# Redesigning a nanobody against a DUF4142 protein

Our starting design is a nanobody of 125 residues, modelled against a mostly helical site on a DUF4142 domain-containing protein from Pseudohongiella acticola.

The target sequence: MEDDDMSKDTIDAKDFVEKASAKGIAEIETARMALEEGGPSVVAFARMMIADHTEANDELKAIARRANLEIADDATLMDQAKAMILSVRSGESFDEAYIKNQINAHEQTTNLFERASHSEIPEISAFARQKLPKLHEHLHMANELKARQDASSAH

The starting nanobody: QVQLQESGGGLVQPGGSLRLSCAASGFTFIIPIMGWFRQAPGKEREFVAASIRSDGSTNYADSVKGRFTISTDNAKNTVYLQMNSLNSGDTAVYYCAALAKPAGSSFLSGGRIYWGQGTQVTVSS

Predicted structure:
């Protein structure tokens, strides 16, 4: 769980690289689960999550290498637990839980990248600013999917 | 055989307190995460709290923050849930959970949740 401090200048480069890479791993692993369990619109969203977060993590790895910083080896244990909890669901229950998970995860990741966009390390701030529009697009799409799910459940 | 045994549930008045316990036995490896889930009638099982063994860090559902405290006794492989300021929304069956990944397994393919039998908590006046 990320610190919920709304300060725009409180994250250092080492902390950002570790947290961002761990969150990207969690996104990719959870999206692979959605490819197997989700309905058509969730599968389409999950494919995008795998593609975009893999690209972002590969770019982050290159930045970390140049800055002699370490990326995370895996998702945090808590994010691993959340994914395992998600995996016991199926059908529409899985779809609803996955999209809710994605909204929460992208709110956290957007906050993390907003803070990094003010980094005094140019490569970090440029990377964060470059990825923020796509993260906002992901969050928008997840909210649209949730609205459709809520409308279908209401009958 | 792997077992999780909950205790401490019961009937309590609004504003009251209960302490749940869960003892784990039969595991041949260290359990990295233990936690609590709950299920109210007609609802899906929901996360309540978890504790990470290696560093003692905790996480709580928003609905219980500030009222519930998870703790552990690693020597006894036991996790506790102290529940204070209980209200009717806390009425549920509470399940102990052990989240584990056997050696040599990937996170997604080898991870497993082991569940206890559950203990009923009922908050009513």

We number each chain sequentially, without an antibody numbering scheme. All the structures and binding outcomes here are computed predictions, not experimental measurements.

The nanobody lies along the target's helical stretch from Leu77 to Ile85. CDR1 and CDR2 meet target Leu77 and Met78, while CDR3 gathers around Met84 and reaches across to Glu29. From the framework, Phe37 rests on target Ile85, and Glu44 pairs with target Arg89 and Ser93.

All replacements are in the nanobody. We compare each mutant with the parent sequence, meaning the best design so far.

## I52G/F107S

Ile52 in CDR2 touches target Leu77, and Phe107 in CDR3 lies against target Gln80 and Met84. With glycine and serine there, the mutant ranks lower and has no reliable pose. Two nonpolar contacts are stripped away together, so we cannot divide the blame.

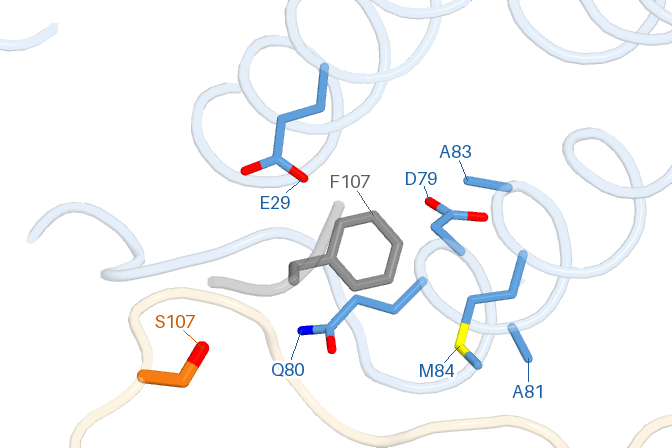
F107S overlaid on the parent's pose near Gln80 and Met84, with the old side chain gray, the new one orange and target residues blue. Throughout, dashed lines are the polar contacts of just the one model drawn; the text follows the consensus of the predictions, so the two can differ.

## L108F/S109E

In CDR3, Leu108 leans on target Glu29, while Ser109 has no lasting partner. Making them phenylalanine and glutamate is predicted to be harmful, and the docking becomes uncertain. The ring may be too bulky, or the new acid may repel Glu29.

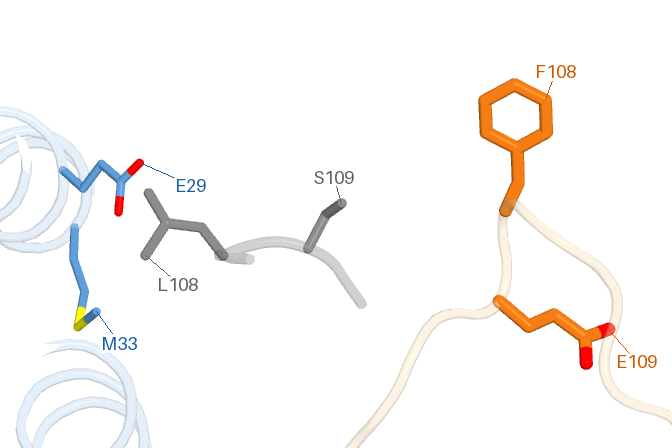
L108F/S109E overlaid on the parent's pose, with target Glu29 and Met33.

## L99V/G111L

Both positions are in CDR3, where Leu99 contacts target Met84 and Gly111 just grazes it. We shorten one and enlarge the other, and the mutant ranks lower. No dependable pose emerges; lost reach at 99 and crowding at 111 are both plausible.

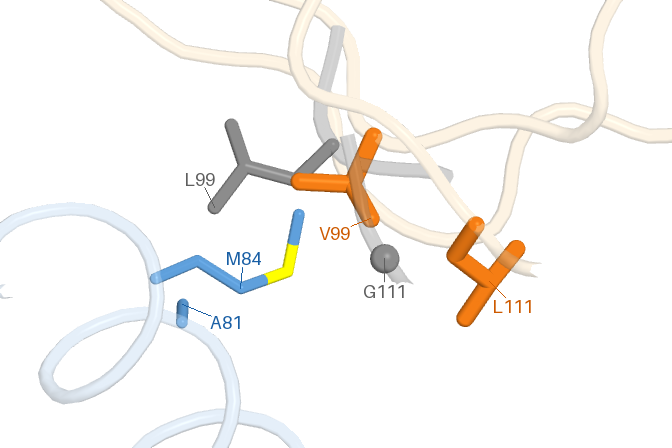
L99V/G111L on the parent's pose, beside target Ala81 and Met84.

## F107D

Here aspartate alone replaces the ring that covers target Gln80 and Met84. The mutant is predicted to bind more weakly, with no clear placement. A short, charged side chain is probably a poor cover for methionine, since burying it means giving up water.

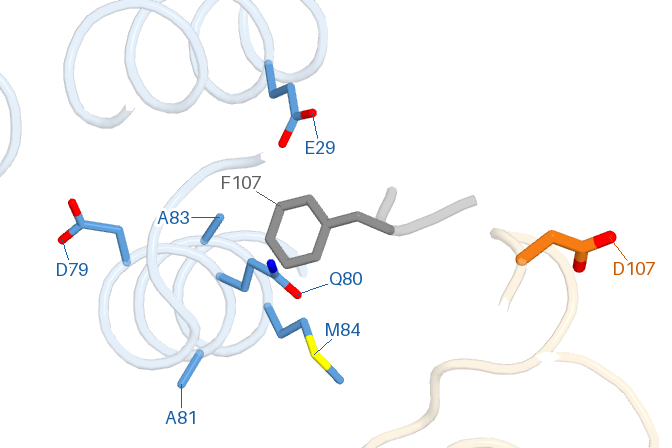
F107D superimposed on the parent complex near target Gln80 and Met84.

## F107K/G111I

Now lysine takes Phe107's place against target Gln80 and Met84, and isoleucine replaces Gly111 at the edge of Met84. This ranks lower, without a convincing pose. Positive charge may suit the patch no better than negative, though the isoleucine could also be responsible.

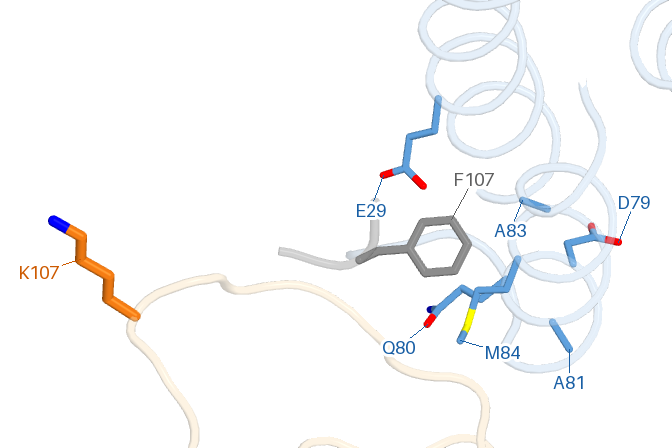
F107K on the parent's pose, with target Gln80 and Met84.

## I33D/R112L

Ile33 in CDR1 sits on target Leu77, and Arg112 in CDR3 brushes Met84. Changing them to aspartate and leucine is predicted to be harmful. The complex is poorly defined, perhaps because an acid now faces leucine, although we cannot separate the two replacements.

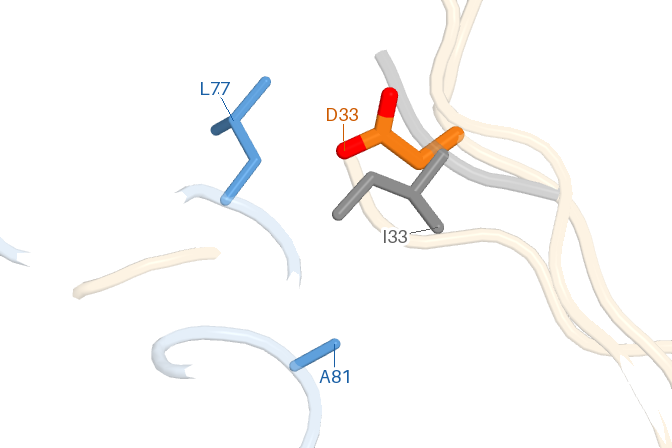
I33D overlaid on the parent complex beside target Leu77 and Ala81.

## L99V

This time only Leu99, which touches target Met84, becomes valine. The mutant ranks lower and finds no trustworthy pose. Valine is still hydrophobic but one carbon smaller, which suggests that this position needs reach.

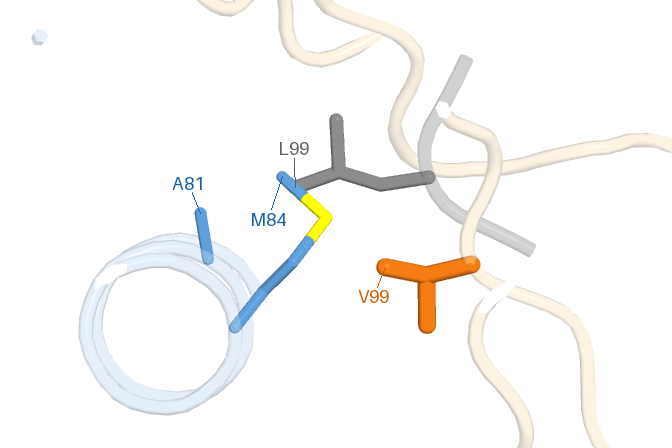
L99V with target Ala81 and Met84.

## F107D/L108W

Aspartate replaces Phe107 over target Gln80 and Met84, and tryptophan replaces Leu108 beside Glu29. Predicted binding is weaker, and the placement is unresolved. Aspartate does this by itself, so we learn only that tryptophan offers no rescue.

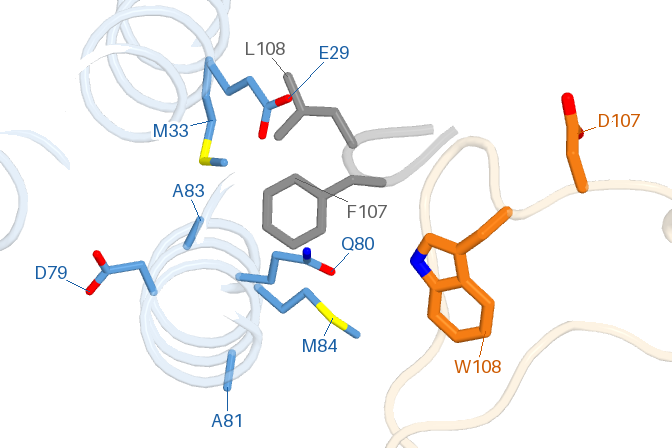
F107D/L108W on the parent's pose, near target Glu29, Met33, Gln80 and Met84.

## L108I/G111F

Leu108, against target Glu29, becomes its isomer isoleucine, and Gly111, skimming Met84, becomes phenylalanine. The pair ranks lower, with no settled pose. Putting a ring where there is no side chain is the more drastic change, and so the likelier cause.

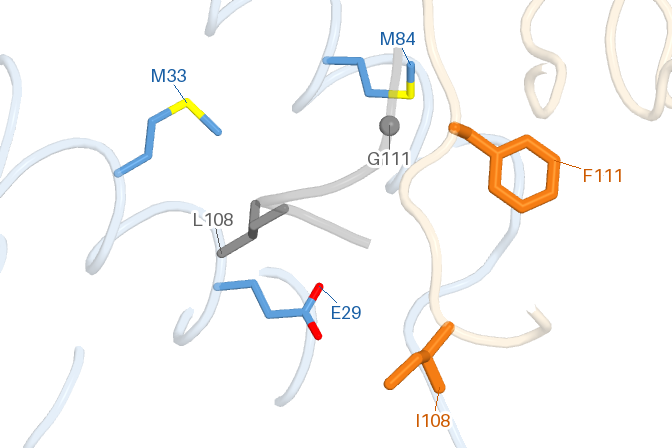
L108I/G111F superimposed on the parent complex, with target Glu29, Met33 and Met84.

## S109R

Ser109, which makes no consistent target contact, becomes arginine. The mutant ranks higher and becomes the parent sequence. Arg109 has no steady partner either, although framework Trp115 now touches target Val88. Attraction toward the acidic Glu29 is conceivable, but the contacts do not explain the gain.

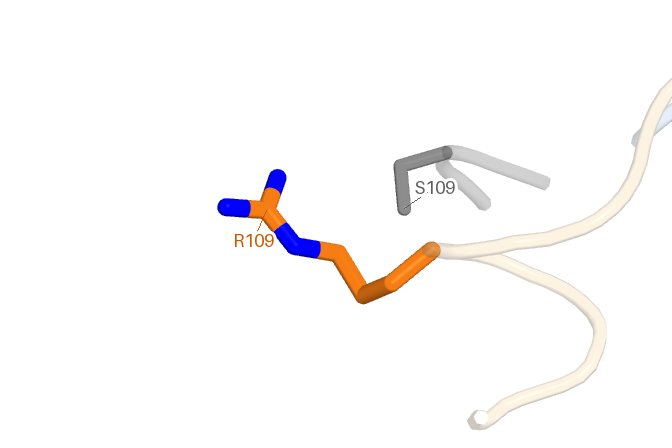
S109R, with no target residue near enough to be drawn.

## L99F/L108I

In this parent, Leu99 touches target Ala81 and Met84, and Leu108 touches Glu29 and Ala83. With phenylalanine and isoleucine in their places, the mutant is predicted to bind more tightly, and we carry both forward.

Phe99 keeps its partners and adds target Ile85, while Ile108 trades Ala83 for Met33. Nanobody Pro32 also meets target Leu77, and nanobody Ser106 hydrogen-bonds to Glu29. Broader coverage of the hydrophobic helix face is a likely reason, though either replacement could contribute.

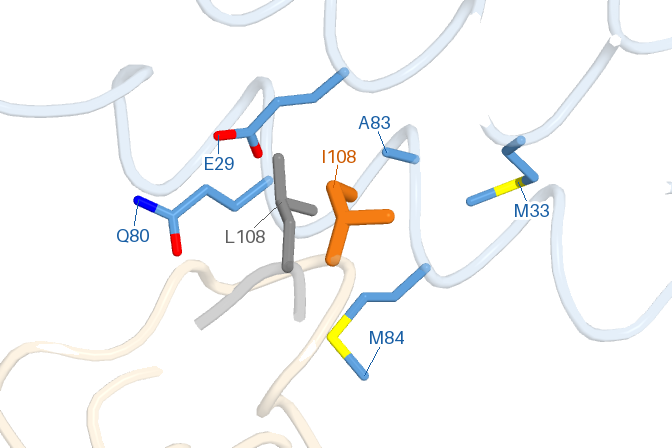
L108I among target Glu29, Met33, Gln80, Ala83 and Met84.

## I33Y/N59W

Ile33 contacts target Leu77 and Ala81, and Asn59 in CDR2 contacts Met78. We make them tyrosine and tryptophan, and the mutant ranks far lower.

Yet Tyr33 adds target Gln80 and a hydrogen bond to the Ala81 backbone, and Trp59 adds Ala81 and Ile85. Nanobody Ser106 loses its bond to Glu29. Two large rings may push the helix out of its preferred seat; more contacts need not mean a better fit.

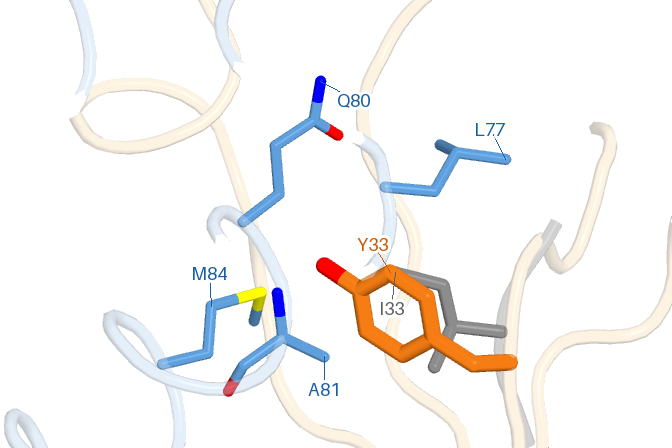
I33Y with target Leu77, Gln80, Ala81 and Met84.

## F99L

Phe99 spans target Ala81, Met84 and Ile85, and we return it to leucine. This is predicted to be harmful. The Ile85 contact and the Ser106 bond to target Glu29 disappear, though Arg109 gains a salt bridge with Glu29. This single change supports the ring at 99, probably for its longer reach.

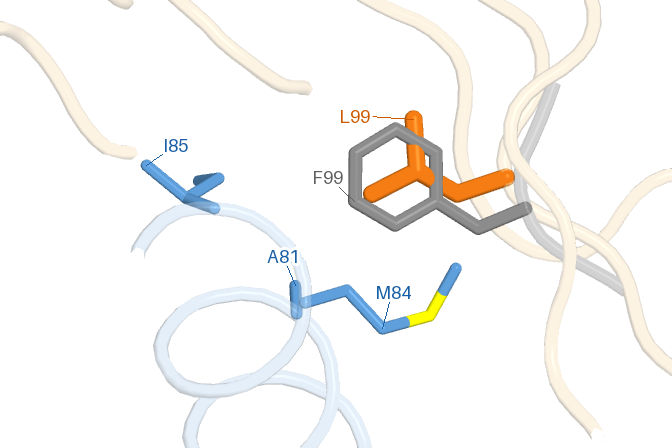
F99L beside target Ala81, Met84 and Ile85.

## G111A

Gly111, only just in contact with target Met84, gains a methyl group. The mutant ranks lower. Ala111 does pack against Met84, but Ser106 loses its bond to target Glu29. Every mutant replacing this glycine fares worse, suggesting that the loop needs its small size or backbone freedom.

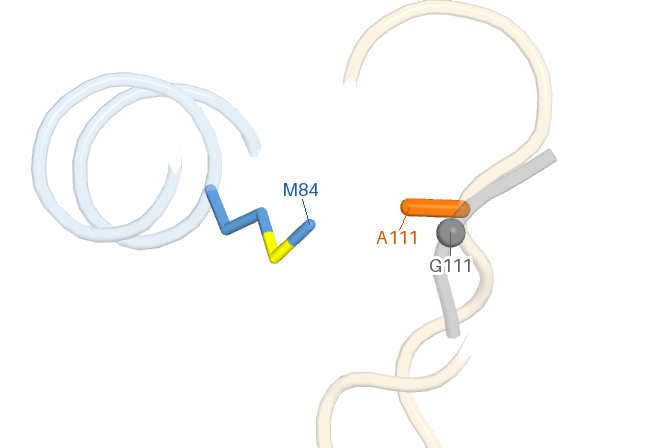
G111A next to target Met84.

## F107T/I108L

Threonine replaces Phe107 on target Gln80 and Met84, and leucine replaces Ile108 on Glu29 and Met33. The mutant is predicted to bind much more weakly and lacks a credible pose. Earlier parents tolerate Leu108, so suspicion falls mainly on the small, polar threonine.

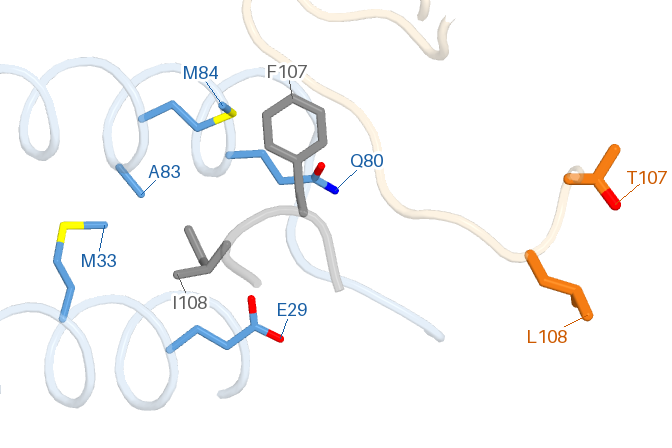
F107T/I108L overlaid on the parent's pose, with target Glu29, Met33, Gln80 and Met84.

## F107Y/I113P

Phe107 covers target Gln80 and Met84, and Ile113, late in CDR3, also touches Met84. With tyrosine and proline, the mutant ranks far lower, and its docking is uncertain. Proline may distort the base of the loop, or tyrosine's hydroxyl may fit badly.

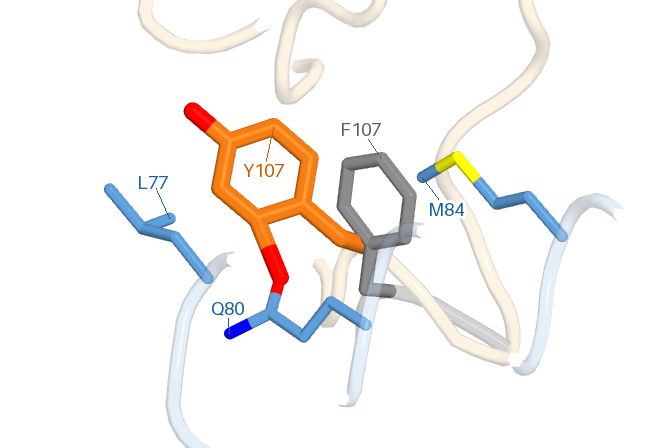
F107Y near target Leu77, Gln80 and Met84.

## S105V/F107L

Ser105 in CDR3 grazes target Asp74, while Phe107 rests on Gln80 and Met84. Valine and leucine here are predicted to be helpful, giving us a new parent sequence.

Val105 has no regular partner. Leu107 keeps both contacts and adds a backbone hydrogen bond to target Gln80. Ser106 switches from target Glu29 to Asp74 and Gln80, and nanobody Glu44 bonds to the target's Ser90 backbone, though Ile33 leaves Leu77. A smaller hydrophobic side chain may let the loop settle closer.

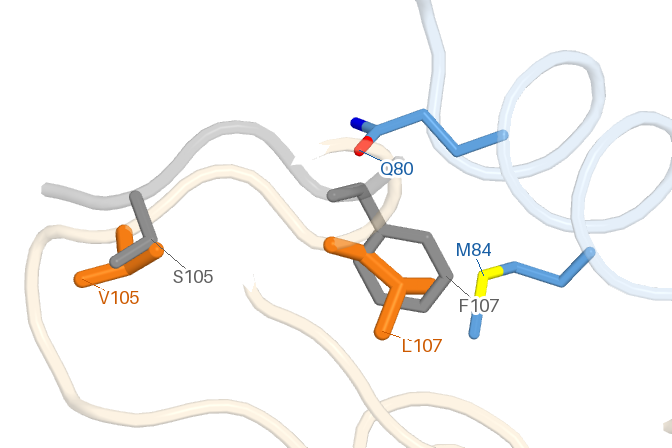
S105V/F107L with target Gln80 and Met84.

## L107F

Leu107 holds target Gln80 and Met84, and we restore phenylalanine while keeping Val105. The mutant ranks lower.

The ring leaves Met84 and lies among target Ala26, Glu29, Ala75, Gln80 and Ala83. Nanobody Lys101 gains a salt bridge to Asp74, but the hydrogen bonds from Ser106, and from the backbone at 107 and 108, are lost. Leucine itself therefore matters here, probably by preserving that network.

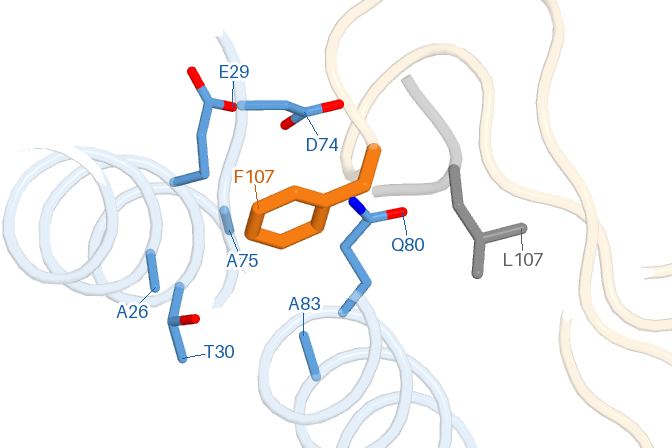
L107F among target Ala26, Glu29, Ala75, Gln80 and Ala83.

## The resulting design and its target

The best design carries L99F/S105V/F107L/L108I/S109R. It ranks far higher than the start, and its interface is predicted with confidence.

Its sequence: QVQLQESGGGLVQPGGSLRLSCAASGFTFIIPIMGWFRQAPGKEREFVAASIRSDGSTNYADSVKGRFTISTDNAKNTVYLQMNSLNSGDTAVYYCAAFAKPAGVSLIRGGRIYWGQGTQVTVSS

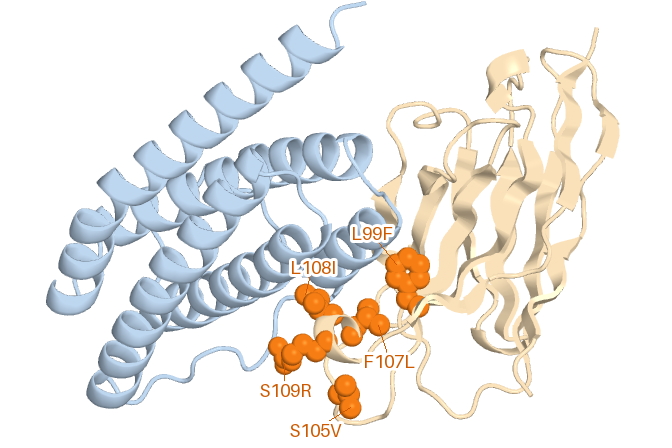
The final complex, with the target pale blue, the nanobody pale orange and side chains that differ from the start as orange spheres.

The predictions favor well-fitted hydrophobic cover for target Met84 and Ile85: phenylalanine at nanobody position 99 and leucine at 107, alongside Ile113. Around these, the model places nanobody Pro32, Ile33, Ile52 and Asn59 along target Leu77, Met78 and Ala81, and framework Phe37, Phe47 and Trp115 over Ile85 and Val88.

Polar contacts complete the site. Target Gln80 bonds to Ser106 and the backbone at 107 and 108, while target Glu29 meets Ile108 and forms a salt bridge with Arg109. Nanobody Glu44 bonds to target Ser90 and Ser93, and nanobody Asp62 pairs with target Lys100.

The predictions argue against shrinking position 99, putting charged or small polar residues at 107, or replacing Gly111. On the weaker evidence of paired replacements, they also discourage proline at 113 and large rings at both 33 and 59.